The target is a DUF1878 family protein from Bacillaceae, and the site is a patch of helices with their adjoining loops.

Target sequence: MEAIHKRLDKIEFHMRLLAKMKEEGEYPFYRMVIEQGLTEEELIEVYKLCAEVNKKMHEQVEEGLLSRSSLLTHFVGMLNIKLDPLSTIRAIQAQEKLYQELMETLLKVSPYR

The binder is an antibody Fv, which starts as: VH: QVQLQESGPGLVKPSETLSLTCTVSGFSVSKYLLHWVRQAPGKGLEWLGVILRNIKTVYNTPFTSRLTISVDTSKNQFSLKLSSVTAADTAVYYCARQFKVTLDHWGQGTLVTVSS VL: EIVLTQSPDFQSVTPKEKVTITCRASQSVGSLLHWYQQKPDQSPKLLIKHASTLHSGIPSRFSGSGSGTDFTLTINSLEAEDAATYYCQQSENQPATFGQGTKLEIK

The predicted pose of the binder on its target:
């Protein structure tokens, strides 16, 4: 138990140093994952959510029925509660090329009609 | 224990503003999506709108000009204001929490009657 | 707007029988179709999420199936306490919409 505490303190310190080394905008989403204490399983779930909403967006576009507010509601509703939605959208947009279009779409939510 | 409780006047005059408050406990209003749903006597459920944490509100189309949903994080409450009410707005009003994609917790509901 | 049409509107049922309620969506909702139970003078209660997943604490006699546009709620061996109105609800698109409800009574 005592040895585990010292190992965890060392790991936490090394993680802070790694975060400073990556403080640039290169990995802003991973920085949030570390700062908010997400587990690997929680991170995987965020990426699954991105994939699900991205698929929904492309299906909507093909049908000519794009609903940005429905996409945003789905994303925010499913998003891990440790993560701030707007900050997360911007961080993933900056870090993940695969989801840049999705995140742009989520940021452009128009008034509901 | 997750709990939601609606409060407000049970009687509102036509053309006035209906105002309700949902007080929650067991979770923070800033962490979940929060909905208002109503049910006219003897009728089905009608979705009014949702607040996406403290980012944006989305209203059902017929209500976009009359409905305001807001949150007060310091009191752990969120509110509904419906302006220019008529008898058609007489209903039981529910607040509800969304977890993931479903409404997993509902308030007890409060009846609001619109009458002269 | 996605319209959800339930069938039947009303059903009187003998205890221990199997009850089937349907919900049809005007366009595909994938698996984002959920079921709620509302007993008289009570608020709705979540039963089934994602078409087929039982919510925590819901008896195993309840089950759901379907995808796309056609969905079914099944109650195997109806109990007296299951007398209520049942609503389907979709979360695929806004506005969120509910079916008109199916009222179950016990004979």
């Amino acid at each position: 138990m005592e040895a585990i505490h010292k190992r965890l303190d060392k790991i936490e310190f090394h993680m802070r140093l790694l975060a400073k080394m990556k403080e640039e905008g290169e990995y802003p989403f991973y920085r949030m994952v570390i700062e908010q204490g997400l587990t690997e399983e929680e991170l995987i779930e965020v990426y699954k959510l991105c994939a699900e909403v991205n698929k929904k967006m492309h299906e909507q576009v093909e049908e000519g029925l794009l609903s940005r507010s429905s996409l945003l509601t789905h994303f925010v509703g499913m998003l891990n509660i440790k993560l701030d939605p707007l900050s997360t959208i911007r961080a993933i947009q900056a870090q993940e090329k695969l989801y840049q279009e999705l995140m742009e779409t989520l940021l452009k939510v128009s008034p509901y009609r | 224990q997750v709990q939601l409780q609606e409060s407000g006047p049970g009687l509102v005059k036509p053309s006035e503003t209906l105002s309700l408050t949902c007080t929650v406990s067991g979770f923070s209003v800033s962490k979940y999506l929060l909905h208002w749903v109503r049910q006219a006597p003897g009728k089905g459920l009608e979705w009014l709108g949702v607040i996406l944490r403290n980012i944006k509100t989305v209203y059902n189309t017929p209500f976009t000009s009359r409905l305001t949903i807001s949150v007060d994080t310091s009191k752990n409450q969120f509110s509904l204001k419906l302006s220019s009410v008529t008898a058609a707005d007489t209903a039981v009003y529910y607040c509800a929490r969304q977890f993931k994609v479903t409404l997993d917790h509902w308030g007890q509901g409060t009846l609001v009657t619109v009458s002269s | 707007e996605i319209v959800l049409t339930q069938s039947p509107d009303f059903q009187s049922v003998t205890p221990k029988e199997k009850v089937t309620i349907t919900c049809r969506a005007s366009q595909s909702v994938g698996s984002l179709l959920h079921w709620y139970q509302q007993k008289p003078d009570q608020s709705p209660k979540l039963l089934i999420k994602h078409a087929s997943t039982l919510h925590s604490g819901i008896p195993s006699r309840f089950s759901g199936s379907g995808s796309g546009t056609d969905f079914t709620l099944t109650i195997n061996s109806l109990e007296a306490e299951d007398a209520a109105t049942y609503y389907c609800q979709q979360s695929e698109n806004q506005p969120a919409t509910f079916g008109q409800g199916t009222k179950l009574e016990i004979k």

Numbering runs sequentially along each chain. Binder residues carry VH or VL, and all others belong to the target. Initially, VH lies across the helix holding L72, T73, V76, G77 and M78 and reaches toward P85, L86 and V109, while VL meets a more polar patch around target K56, S69 and S70. All structures and binding outcomes here are computational estimates, and none has been measured. Each round makes a mutation in the best design so far, which I call the baseline.

Round 1 is VL A96Y, in CDR-L3, where the alanine has no steady contact with the target. Modeling suggests that the binder gains affinity. The tyrosine packs against T73, probably spanning a gap that a methyl group cannot. VL A96Y joins the baseline.

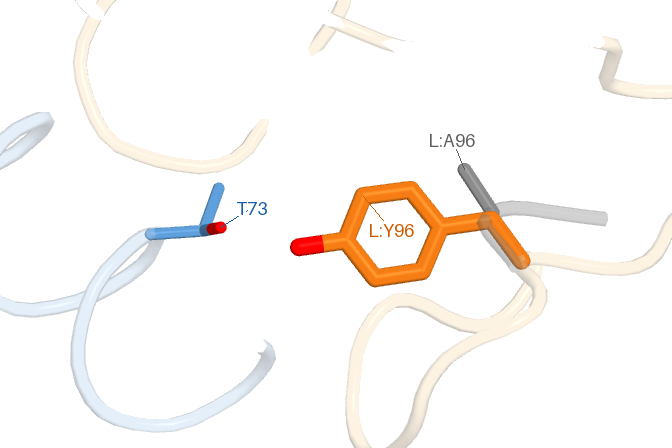
VL A96Y beside target T73, with the old side chain in gray, the new one in orange and the target in blue. Dashes in these pictures mark polar contacts in a single prediction; the description keeps to bonds found in a majority of the models.

Round 2 is VH L33F, in CDR-H1, where the leucine rests on V76 and G77. Honestly, the mutant looks like a big step backward in the prediction. No reliable pose emerges, so there are no new contacts to read. A glycine lets a partner come very close to the helix, and I suspect a rigid ring needs more room than this spot offers. The leucine stays.

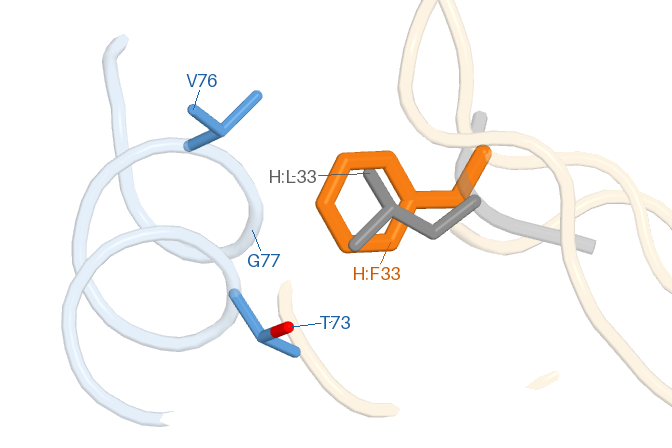
VH L33F with target T73, V76 and G77.

Round 3 is VH K100L, in CDR-H3, where the lysine lies against M78. With this mutation present, the binder's hold is predicted to loosen sharply, and the complex has no trustworthy arrangement. Leucine sounds like a natural partner for methionine, but lysine may suit the spot because it lays a long, flexible stem on M78 while keeping its charged tip in water. The baseline keeps it.

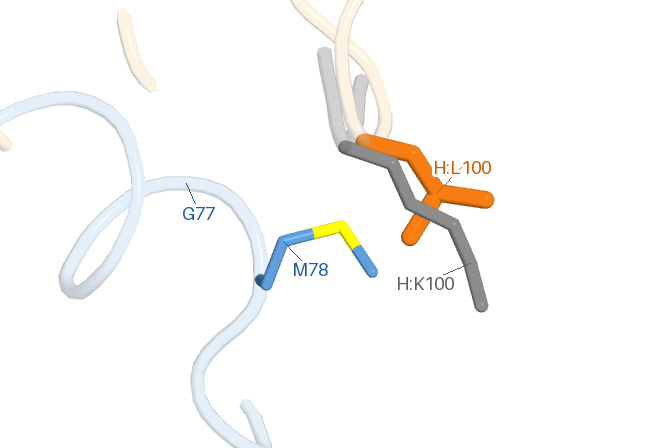
VH K100L with target G77 and M78.

Round 4 is VH R53F, in CDR-H2, where the arginine leans on P85. The modeled complex seems more loosely bound. The phenylalanine finds no lasting contact, and VH I55 also comes off P85. A backbone hydrogen bond appears between VH K100 and G77, but apparently does not make up for the lost packing, so the arginine remains.

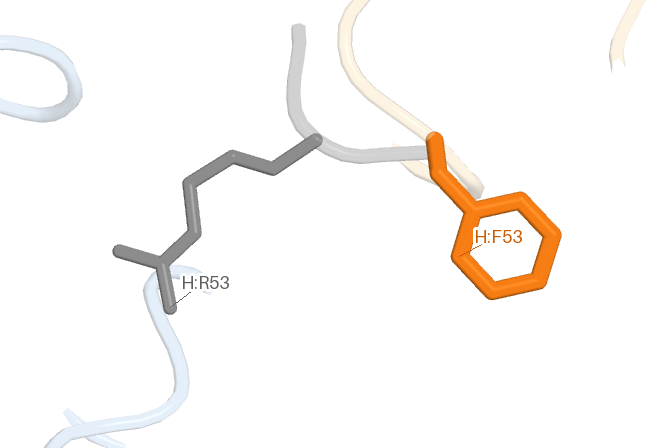
VH R53F, with the old binder laid onto the new pose and no target residue near enough to draw.

Round 5 is VL E92S, in CDR-L3, where the glutamate forms a salt bridge with target K56. Introducing serine decreases the predicted affinity. It hydrogen bonds to that lysine through its backbone, but the charge pair is gone, and VL N93 loses its hydrogen bonds to target S67 and S70. The salt bridge likely helps position this stretch of the loop, and the glutamate is kept.

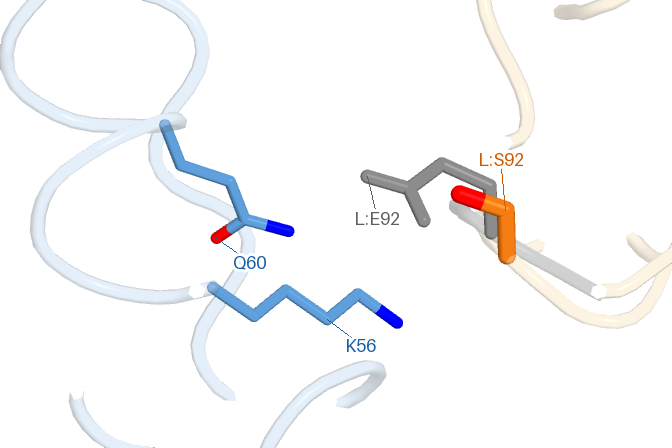
VL E92S with target K56 and Q60.

Round 6 is VH L52Y, in CDR-H2, where the leucine sits on L72 and T73. Next to the baseline, the variant is predicted to bind far worse, and it cannot be placed with confidence. My guess is that a longer, hydroxyl-tipped ring crowds a spot where leucine fits snugly against the helix. The mutation is dropped.

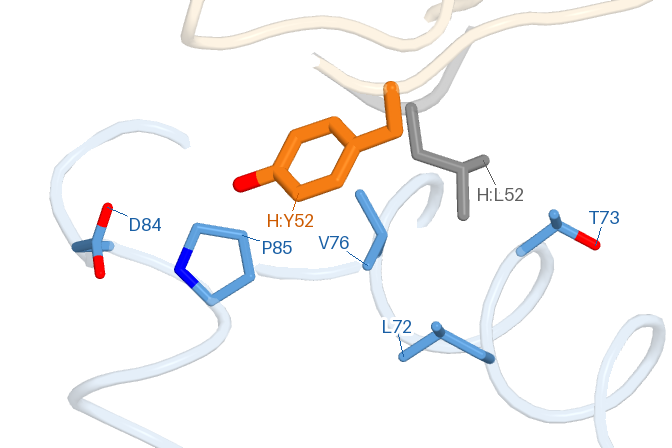
VH L52Y with target L72, T73, V76, D84 and P85.

Round 7 is VH R53E, reversing the charge of the arginine that touches P85. Modeling suggests that the binder loses a great deal of affinity, with no dependable pose left. Glutamate is shorter, and its negative charge would probably sit poorly by the backbone of L83, to which arginine donates a hydrogen bond in the starting model. The baseline is unchanged.

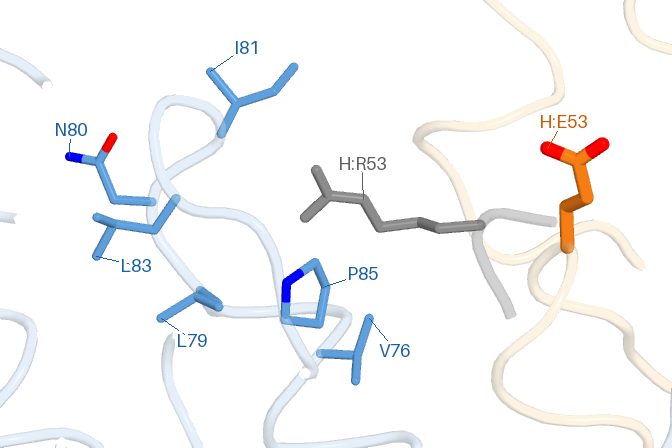
VH R53E laid onto the earlier design's pose, with target V76, L79, N80, I81, L83 and P85.

Round 8 is VL Q94F, in CDR-L3. The glutamine hydrogen bonds to S69 and T73, packs against S69 and S70, and makes a backbone hydrogen bond to S70. Honestly, this mutant looks like a major setback for computed binding. Its position on the target is uncertain, but a phenyl ring cannot replace the side-chain hydrogen bonds and may be too bulky so near the helix. It is not carried forward.

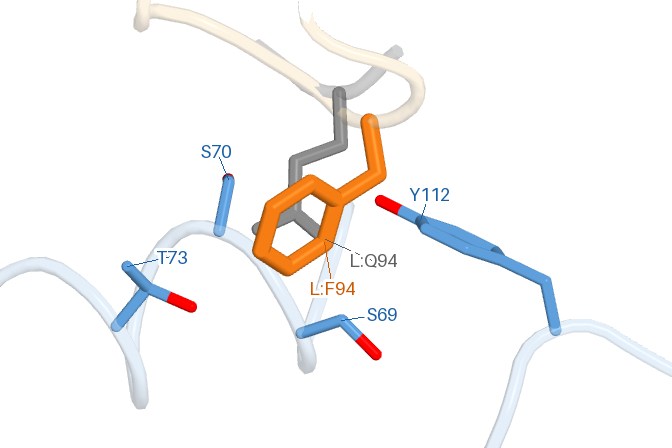
VL Q94F with target S69, S70, T73 and Y112.

Round 9 is VH R53H, again replacing the arginine on P85. With histidine there, the binder's hold is expected to loosen, and no convincing pose turns up. Histidine can donate hydrogen bonds, but it is short and mostly neutral. Since phenylalanine and glutamate also fall behind, the position seems to favor arginine's combination of reach and positive charge, and arginine stays.

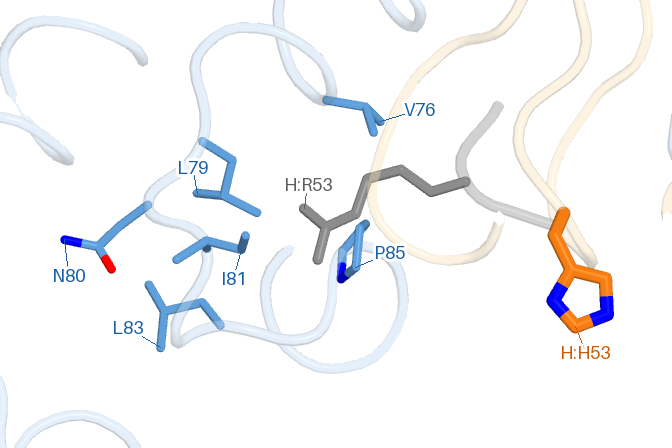
VH R53H laid onto the earlier design's pose, near target V76, L79, N80, I81, L83 and P85.

Round 10 is VL Y96L, replacing the tyrosine that packs against T73. The predicted complex seems less tightly bound. Leucine, like the original alanine, makes no consistent contact, and VH Y32 loses its packing against I81 as well. Hydrophobicity alone is apparently not enough without the ring's reach, so the tyrosine is retained.

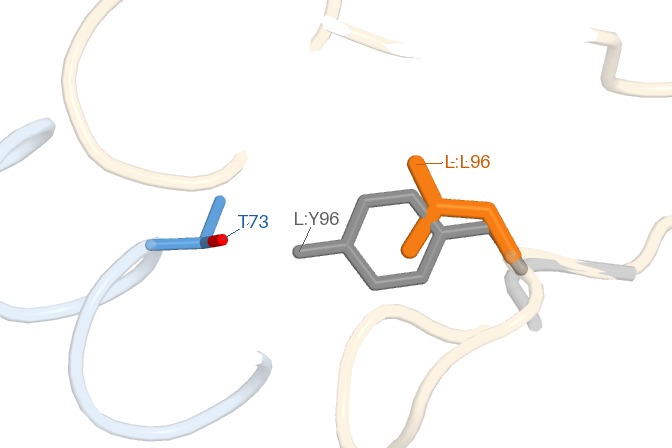
VL Y96L with target T73.

Round 11 is VL Q94V, returning to the glutamine that lies on S69 and S70 and hydrogen bonds to S69 and T73. Introducing valine greatly increases the predicted affinity. It nestles against S69, S70 and T73 and keeps the backbone hydrogen bond to S70. VL N93 trades its hydrogen bonds with S67 and S70 for packing against S70, VH R53 gains a hydrogen bond to the L83 backbone, and VH Y32 leaves I81.

Serine and threonine offer carbon surface as well as hydroxyls. A compact, branched side chain probably covers that surface without phenylalanine's bulk or the cost of pulling a flexible amide out of water. VL Q94V joins the baseline.

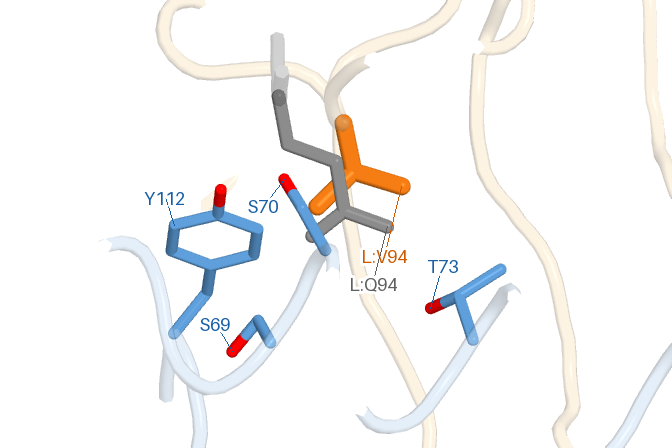
VL Q94V with target S69, S70, T73 and Y112.

Round 12 is VL P95E, at a CDR-L3 proline with no steady target contact. Next to the baseline, the variant is computed to bind much worse and has no well-defined pose. Direct contacts do not explain this. Proline restricts the backbone, so it may hold the loop shape that presents VL V94 and VL Y96 on either side. It stays.

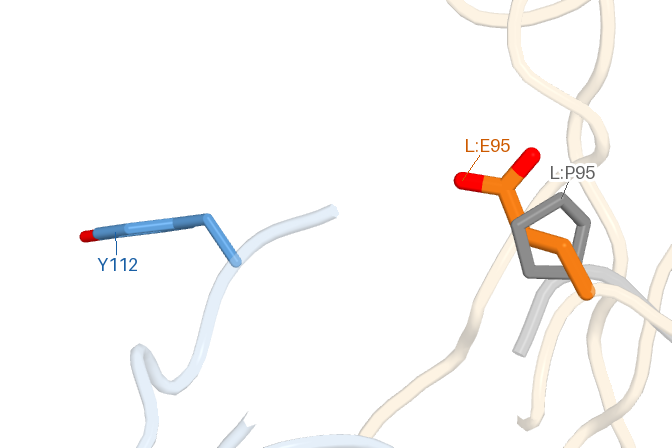
VL P95E with target Y112.

Round 13 is VH V58W, in CDR-H2, where the valine only grazes T73. Modeling suggests that the binder loses affinity. Yet the tryptophan packs against S69, V109 and R113 and hydrogen bonds to T73. VH L52 and VH I55 also pick up V76, and VL E92 adds a backbone hydrogen bond to target K56, while VL L32 loses H74. The contacts give no clear reason for the result, though accommodating so large a ring may carry a cost. Valine is kept.

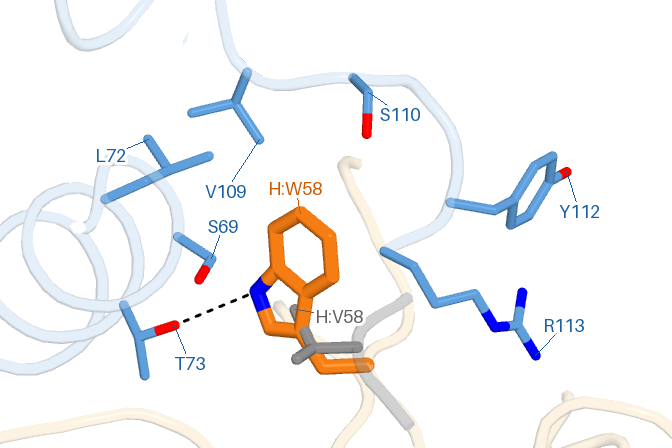
VH V58W with target S69, L72, T73, V109, S110, Y112 and R113.

Round 14 is VL E92R, reversing the charge that pairs with target K56. Honestly, the mutant looks like a step backward in predicted binding. The arginine forms its own salt bridge with target E59 and a backbone hydrogen bond to target K56, while VH V58 gains S69 and VL L32 loses H74. Taken with the serine result, this suggests that pairing with the lysine matters more than simply having a salt bridge. The glutamate remains.

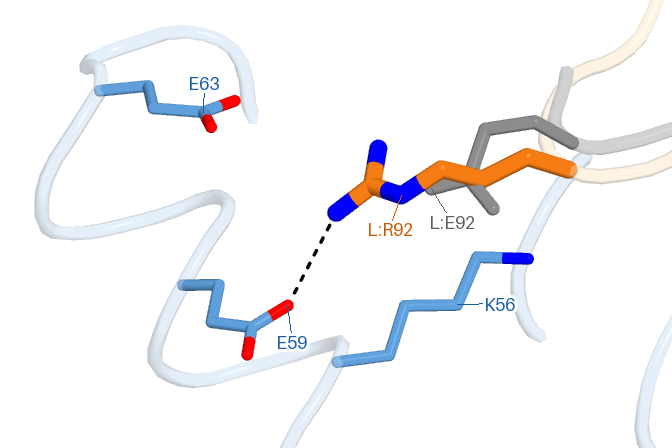
VL E92R with target K56, E59 and E63.

Round 15 is VH K56A, in CDR-H2. This lysine packs against L72 and V109 and hydrogen bonds to the backbone of S110. With alanine in its place, the binder's hold is predicted to tighten. The alanine only brushes L72 and the stretch from V109 to Y112, but VH N54 now hydrogen bonds to D84 and VH V58 settles on S69, although VL L32 loses H74. Removing a long, charged side chain may let the loop seat better against the target's C-terminal tail. VH K56A joins the baseline.

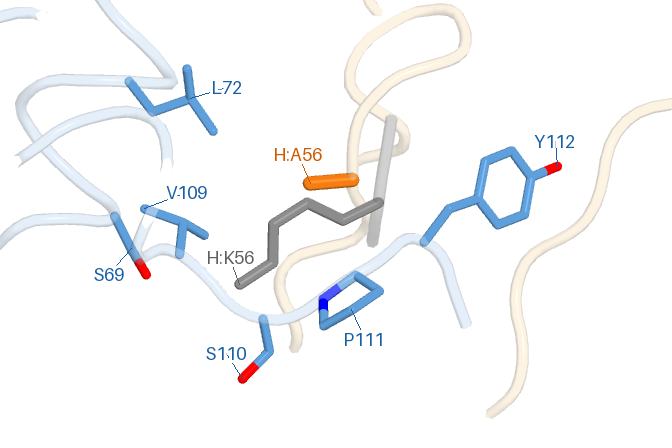
VH K56A with target S69, L72, V109, S110, P111 and Y112.

Round 16 is VH N54K, replacing the CDR-H2 asparagine that hydrogen bonds to D84. The modeled complex seems about as tightly bound as before. That bond disappears and the lysine just skims Y112, while VH S70 comes to rest against the same tyrosine. Either the bond is worth little or the new packing offsets its loss. The baseline keeps asparagine.

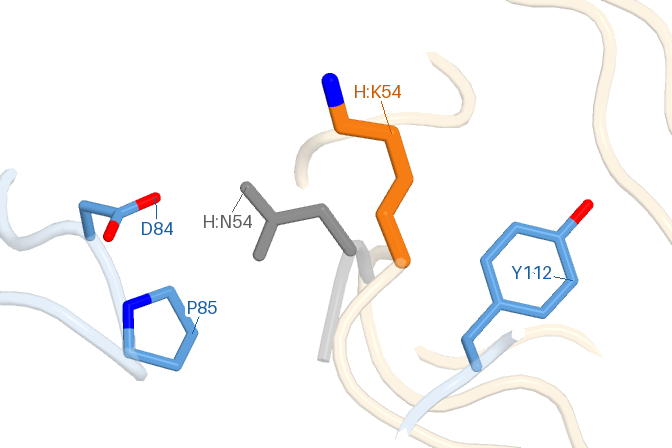
VH N54K with target D84, P85 and Y112.

Round 17 is VL V94F, replacing the valine that covers target S69, S70 and T73 and bonds to S70 through its backbone. Introducing phenylalanine steeply decreases the computed affinity, and once again there is no reliable pose. The ring has now fared badly in two backgrounds, which supports the idea that space here is limited. Valine stays.

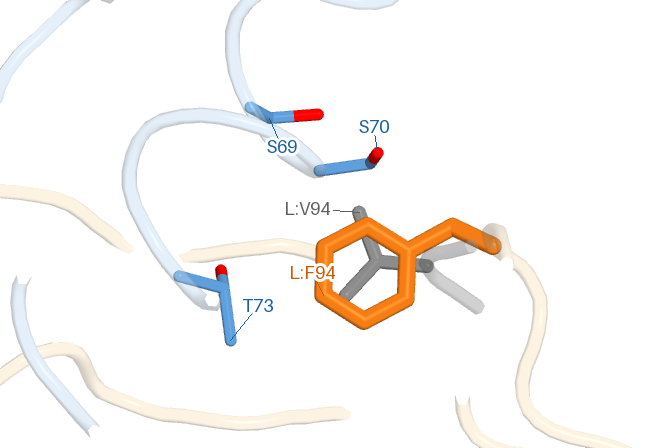
VL V94F with target S69, S70 and T73.

Round 18 is VH Y59E, in CDR-H2, where the tyrosine lies against R113. Next to the baseline, the variant is predicted to bind about equally well. You might expect a salt bridge with the arginine, but the glutamate makes no stable contact. R113 ends the target chain and may be too mobile to contribute much with either partner. The mutation is not adopted.

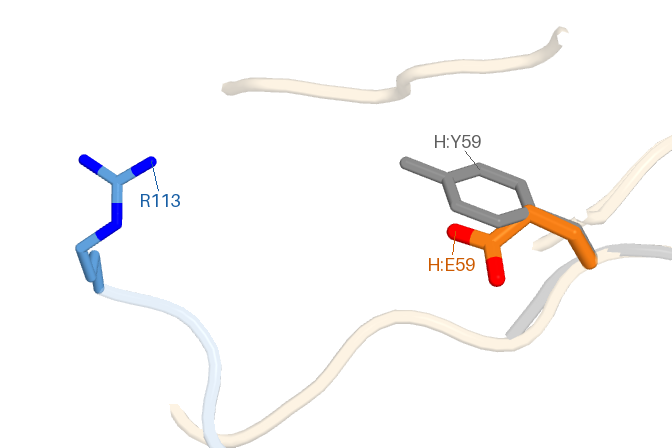
VH Y59E with target R113.

The best design overall carries VH K56A and VL Q94V/A96Y. It is predicted to bind far better than the start, and its interface is modeled with confidence.

Final sequence: VH: QVQLQESGPGLVKPSETLSLTCTVSGFSVSKYLLHWVRQAPGKGLEWLGVILRNIATVYNTPFTSRLTISVDTSKNQFSLKLSSVTAADTAVYYCARQFKVTLDHWGQGTLVTVSS VL: EIVLTQSPDFQSVTPKEKVTITCRASQSVGSLLHWYQQKPDQSPKLLIKHASTLHSGIPSRFSGSGSGTDFTLTINSLEAEDAATYYCQQSENVPYTFGQGTKLEIK

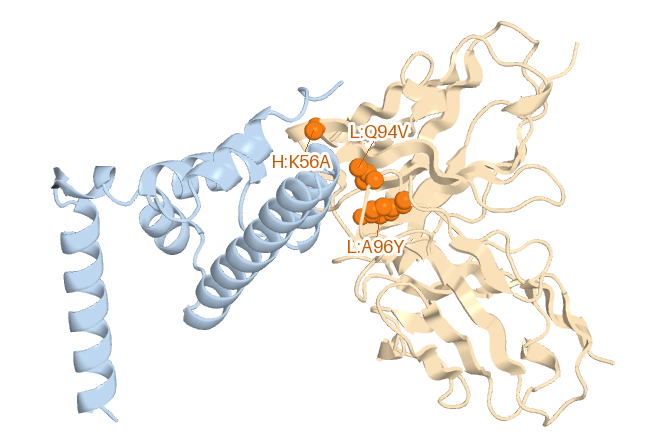
The whole final complex, with the target in pale blue, the binder in pale orange and the side chains of VH K56A and VL Q94V/A96Y as orange spheres.

So what does this target want? The predictions favor a close fit along the helix from S69 to M78. That means a compact, branched hydrophobe at VL 94 and a tyrosine at VL 96 to reach T73, with VL P95 kept between them. It also means leucines at VH 33 and VH 52, and the long lysine at VH 100 lying on M78 alongside VH V101. On either side, they favor arginine at VH 53, by L83 and P85, and glutamate at VL 92, paired with target K56. Facing the target's tail, a small side chain is preferred at VH 56, while VH 54 and VH 59 each tolerate the charged replacement tried.

The predictions argue against aromatic rings at VH 33, VH 52, VH 58 and VL 94, and against giving up the charges at VH 53, VH 100 and VL 92. On this surface, they favor a side chain that fits the available space over one that merely touches more of the target.